Q: Which surface of the target, the anti-sigma F factor antagonist from Bacillota, does this antibody Fv cover?

Target: MGEIVKVKDDMLKINLKGEIDHHIASIIKDEIDRYIEKHKIKNILFNFKDVSFMDSSGVGMIIGRYKKLQKTGGKIGVIYLTPQVKKIFDISGLLNIVNCFRDEREAIEKL

Starting Fv: VH: QVQLVQSGAEVKKPGASVKVSCKAFGYNFSIGSIHWVRQAPGQGLEWVGWIILLGDLTNYAQKFQGRVTMTRDTSISTAYMELSRLRSDDTAVYYCARRSAGVGGLAIWGQGTMVTVSS VL: DIQMTQSPSSVSASVGDRVTIACRASESYYNRLNWYQQRPGKAPQLLIYAITSLLSGVPSRFSGSGSGTDFTLTINSLQPEDFATYYCQQSKPPPSTFGGGTKLEIK

A: A largely helical patch mixing hydrophobic side chains with hydrogen-bonding groups, around Val59 to Lys67 and Asp90 to Phe101. All structures and binding outcomes here come from computation rather than measurement. Binder residues are marked VH or VL, and unmarked ones are the target's. Numbering is sequential along each chain, and the parent is the best design so far.

Q: Does the VL P94G variant show enhanced affinity over the start?

A: Yes, greatly enhanced in the prediction, and it becomes the parent. In CDR-L3, VL Pro94 only grazes Tyr66 and Asn96, whereas glycine forms a backbone-to-backbone hydrogen bond with Asn96. Glycine's flexibility and amide hydrogen, which proline lacks, probably allow this. VL Arg32 also gains a bond to the Val98 backbone.

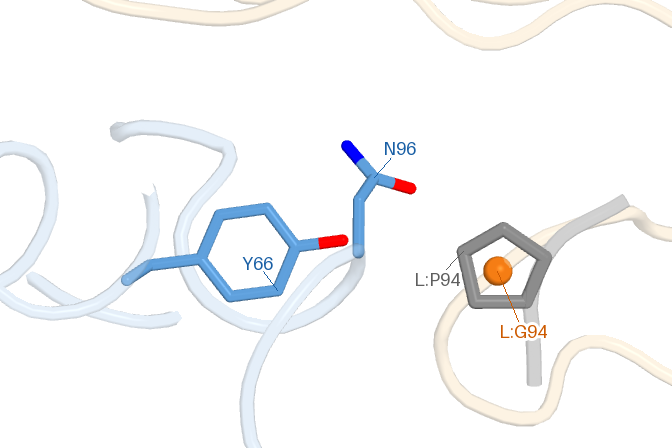
VL P94G beside Tyr66 and Asn96, with the old side chain gray, the new orange and target residues blue. Dashes in these pictures mark polar contacts in a single prediction; the description keeps to bonds found in a majority of the models.

Q: Would you expect VL R32S to help this binder engage the target?

A: No, it should hinder engagement. VL Arg32, in CDR-L1, hydrogen-bonds to the backbones of Leu95 and Val98. Serine makes no lasting contact and may be too short for this position.

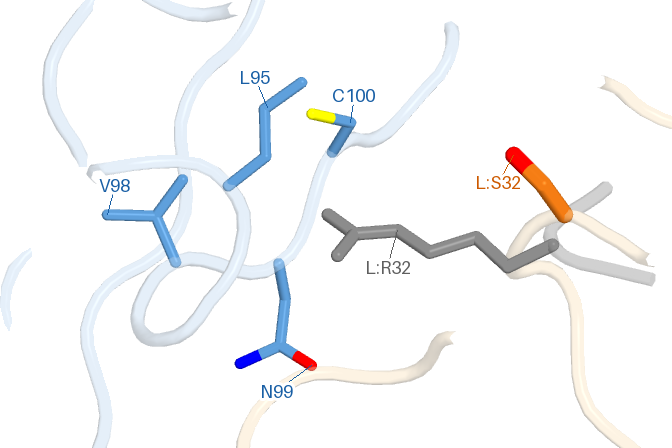
VL R32S with Leu95, Val98, Asn99 and Cys100.

Q: After VH L53I, does the Fv bind more or less avidly?

A: More avidly, the predictions suggest, so the mutation stays. Neither residue at this CDR-H2 position holds a target contact, so the effect is presumably indirect. VH Ser33 gains a backbone bond with Ile91 and VH Ala101 settles against Lys87, while VH Ser33 and VH His35 lose hydrogen bonds to Asn96.

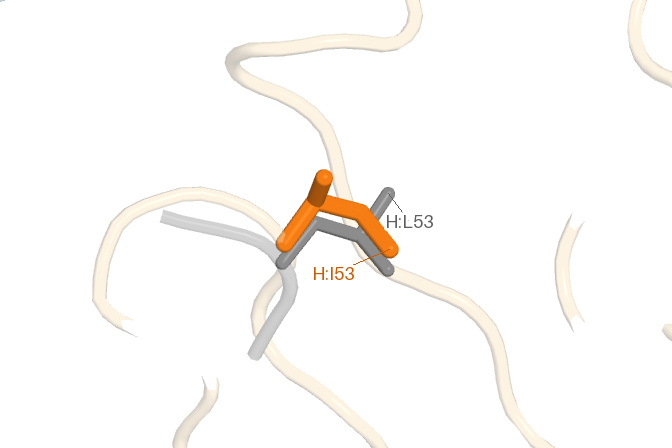
VH L53I, with no target residue near enough to draw.

Q: Is VL R32K a stronger or weaker binder than the parent?

A: Neither; it is predicted to be about on par. Lysine only brushes Leu95, Val98 and Cys100, losing arginine's hydrogen bonds. A new bond from the VH Val103 backbone to Asp90 may compensate. The parent stands.

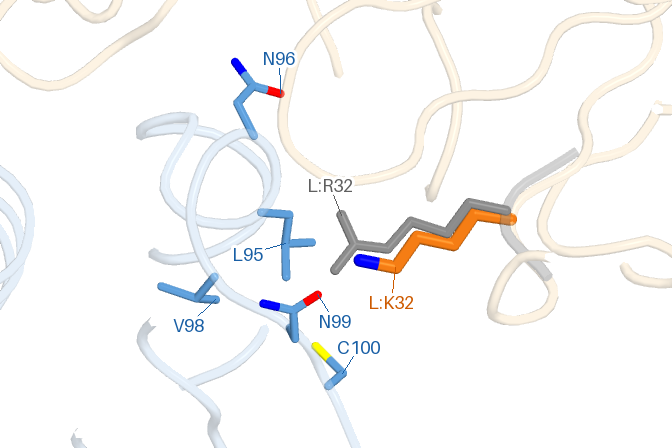
VL R32K near Leu95, Val98 and Cys100.

Q: Comment on whether VH I31T/L54H favours or disfavours binding.

A: It disfavours predicted binding. In CDR-H1, threonine replaces glancing contacts with a hydrogen bond to the Ile91 backbone. In CDR-H2, histidine still meets Val59 but trades packing against Ser56 for a bond to its backbone. Elsewhere, bonds to Asn96 return, but VH Ile52 leaves Ile97 and VH Ala101 leaves Lys87. The added hydrogen bonds may not repay the lost packing.

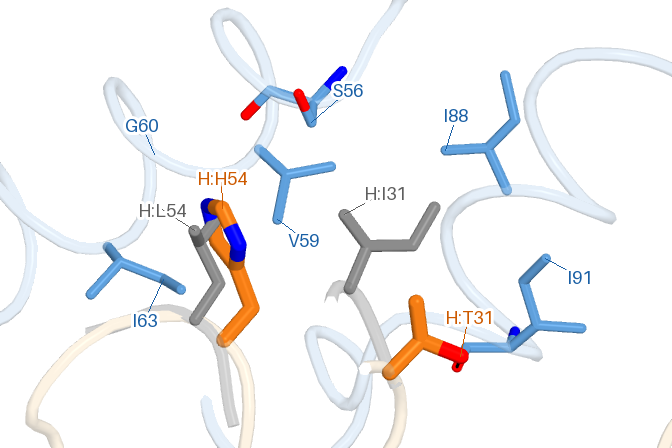
VH I31T/L54H with Ser56, Val59 and Ile91.

Q: Does VH L57Y/VL R32L show enhanced affinity over the parent?

A: No, computed affinity is sharply diminished. Tyrosine in CDR-H2 keeps leucine's contacts with Tyr66, Lys67 and Ile97. VL Leu32 cannot make arginine's hydrogen bonds and merely skims Leu95, although VH Arg99 gains a bond to Asn96. This round cannot apportion the loss between the mutations.

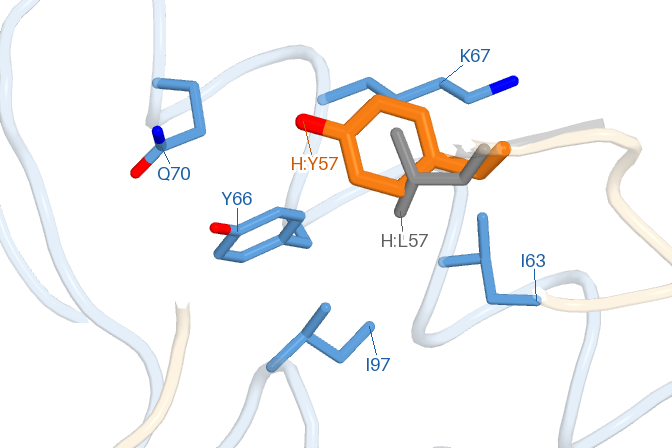
VH L57Y among Ile63, Tyr66, Lys67 and Ile97.

Q: Would you expect VH I31L/R99A to help engagement?

A: No, modelled engagement seems unaffected. VH Leu31 rests against Ser56, which isoleucine only grazes, while alanine in CDR-H3 gives up arginine's packing against Asp90 and Leu95. VH Val103 gains a bond to Asp90, and VL Arg32 loses its bond to Val98. Gains and losses may cancel.

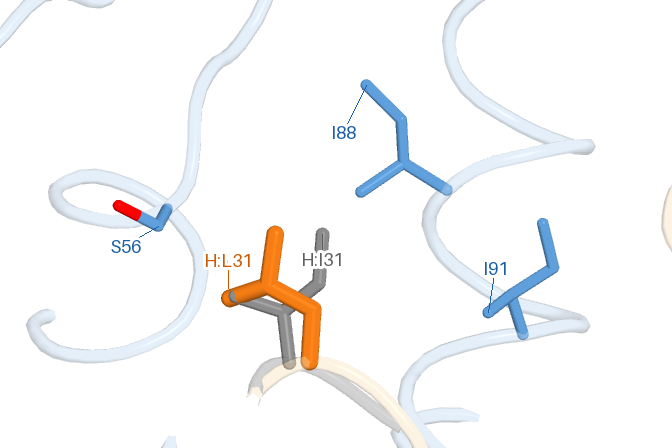
VH I31L with Ser56, Ile88 and Ile91.

Q: After VH I52T/VL R32I, is binding more or less avid?

A: Less avid, by prediction. In CDR-H2, VH Thr52 exchanges packing against Gly93 and Ile97 for a hydrogen bond to Asn96, while VL Ile32 loses hold of Leu95 and Val98. Either loss could be responsible.

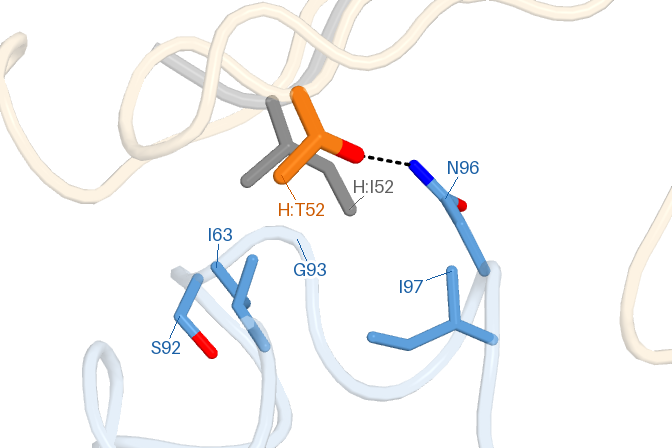
VH I52T near Gly93, Asn96 and Ile97.

Q: Is VL R32Q stronger or weaker than the parent?

A: Neither, with similar computed binding. Like serine, glutamine has no persistent target contact, so its own contacts don't explain why it is tolerated. As with lysine, the VH Val103 backbone gains a bond to Asp90.

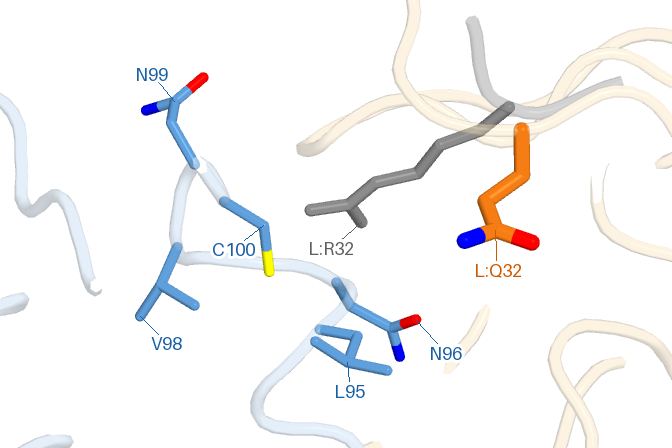
VL R32Q near Leu95, Asn96 and Val98.

Q: Comment on whether VH G104S/VL K92P favours or disfavours binding.

A: It favours predicted binding, and both mutations join the parent. Neither old residue has a stable contact. Now serine in CDR-H3 lightly touches Lys86, Asp90 and Leu95, and proline in CDR-L3 brushes Leu95 and Asn96. VH Arg99 bonds to Asn96, VH Val103 bonds to Asp90, and VH Leu54 shifts from Ser56 to Ile63. Both mutations restrict backbone freedom and may steady the loops, but neither can be credited alone.

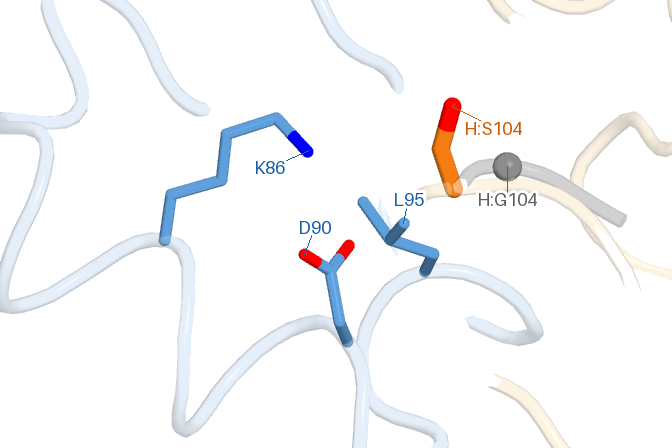
VH G104S with Lys86, Asp90 and Leu95.

Q: Does VH I52V show enhanced affinity over this parent?

A: No, predicted affinity is comparable. Valine, one carbon smaller, keeps Gly93 but loses Ile97, suggesting that this particular contact is dispensable.

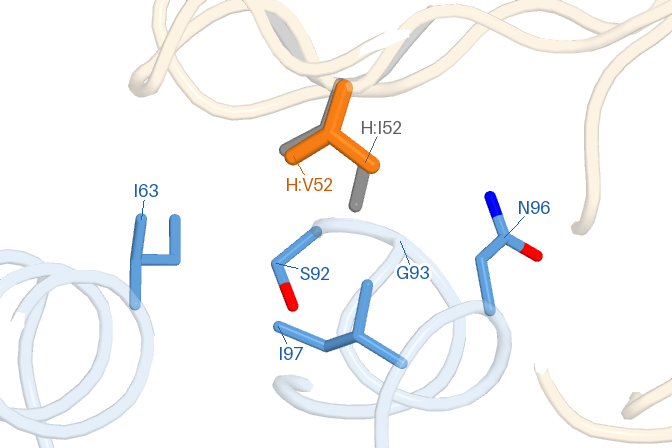
VH I52V near Gly93 and Ile97.

Q: Would you expect VH L57N to help engagement?

A: No, it should hinder it severely. VH Leu57 lies against Ile63, Tyr66, Lys67 and Ile97. Asparagine loses Ile97 and puts a polar amide in largely hydrophobic surroundings, probably shedding water without adequate compensation.

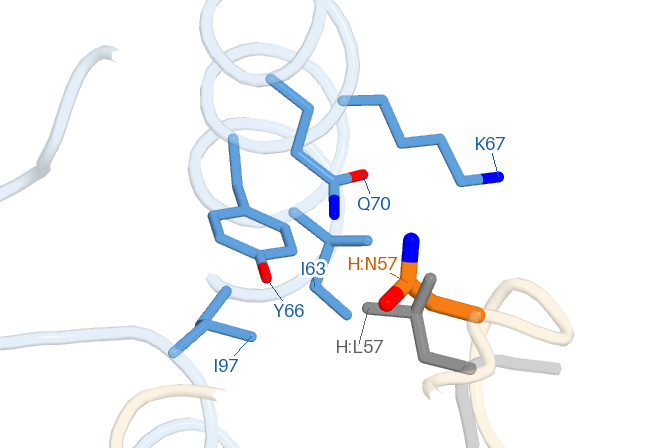
VH L57N among Ile63, Tyr66, Lys67 and Ile97.

Q: After VH S33K, does the Fv bind more or less avidly?

A: Far less avidly, as modelled. VH Ser33, in CDR-H1, hydrogen-bonds to the backbones of Ile91 and Gly93; lysine bonds to Asn96 instead. VH Trp50 and VH Ile52 lose Ile97, and VH Leu54 loses Ile63. The long, charged side chain seems to disrupt a close fit, despite a new salt bridge between VH Arg99 and Asp90.

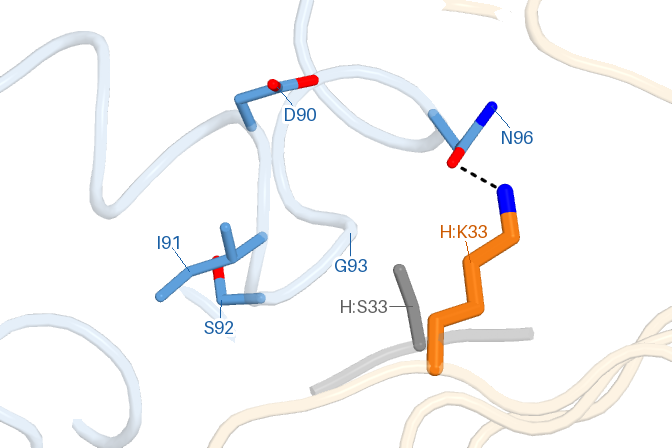
VH S33K with Ile91, Gly93 and Asn96.

Q: Is VH G32L stronger or weaker than the parent?

A: Neither, with about equal expected affinity. Glycine in CDR-H1 just skims Ile91 and Ser92. Leucine nestles against Ile91, as does VH Tyr27, while VH Ile52 loses Ile97. There appears to be room for bulk, but no net reward.

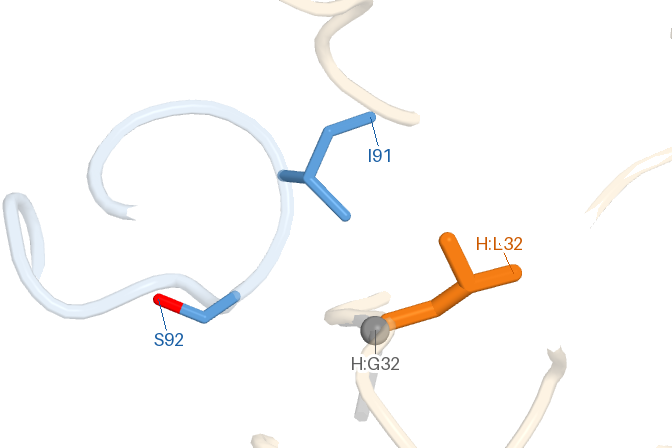
VH G32L beside Ile91 and Ser92.

Q: Comment on whether VH W50S favours or disfavours binding.

A: It is predicted to do neither. In CDR-H2, tryptophan covers Asn96 and Ile97. Serine instead hydrogen-bonds to Asn96, and VH Asn59 bonds to that residue's backbone, perhaps making up for the missing ring.

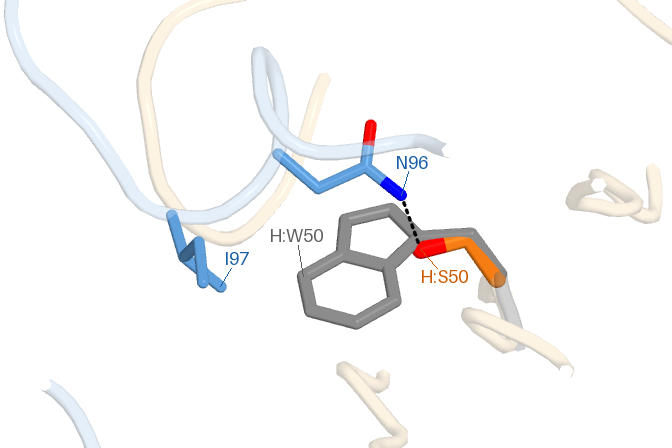
VH W50S beside Asn96 and Ile97.

Q: Does VH R99P/VL R32Q show enhanced affinity?

A: No, computed affinity is comparable. Proline keeps Asp90 but loses Leu95 and the bond to Asn96, while glutamine forfeits the bonds to Leu95 and Val98. VH Ile31 gains packing against Ile91, though the contacts hardly explain why so much loss is tolerated.

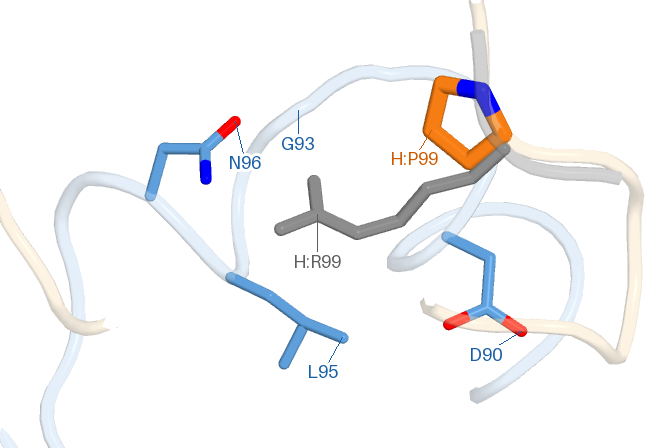
VH R99P with Asp90, Gly93, Leu95 and Asn96.

Q: Which design is best overall?

A: The one carrying VH L53I/G104S and VL K92P/P94G, predicted to bind far better than the start, with a confidently modelled interface: VH: QVQLVQSGAEVKKPGASVKVSCKAFGYNFSIGSIHWVRQAPGQGLEWVGWIIILGDLTNYAQKFQGRVTMTRDTSISTAYMELSRLRSDDTAVYYCARRSAGVSGLAIWGQGTMVTVSS VL: DIQMTQSPSSVSASVGDRVTIACRASESYYNRLNWYQQRPGKAPQLLIYAITSLLSGVPSRFSGSGSGTDFTLTINSLQPEDFATYYCQQSPPGPSTFGGGTKLEIK

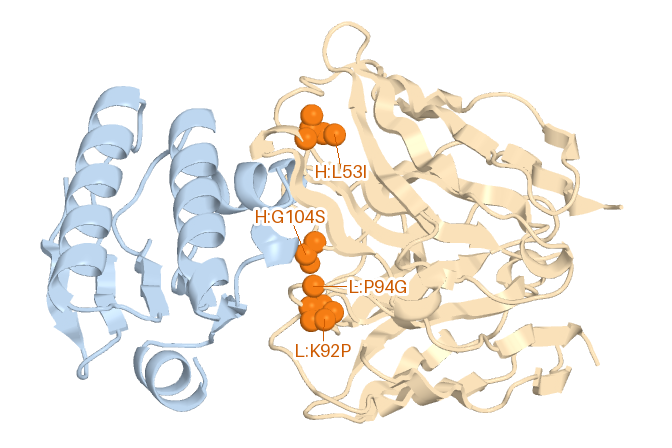
The final complex, with the target pale blue, the binder pale orange and side chains that differ from the start as orange spheres.

Q: What does this target want from a binder?

A: The predictions favour hydrophobic packing beside close backbone hydrogen bonding. Keep leucine at VH 57 against Ile63, Tyr66, Lys67 and Ile97, with VH Leu54 covering Val59 and Ile63. Keep a small serine at VH 33 for Ile91 and Gly93, and glycine at VL 94 for the Asn96 backbone. CDR-H3 supplies backbone bonds to Asp90. VH Ile53 and the VH Ser104/VL Pro92 pair help despite little direct contact.

VL 32 appears to want a long polar side chain, whether arginine, lysine or glutamine. There is latitude for leucine at VH 32, serine at VH 50 and valine at VH 52. The predictions argue against a polar amide at VH 57, a long charged residue at VH 33, serine at VL 32, and assuming that extra hydrogen bonds mean tighter binding.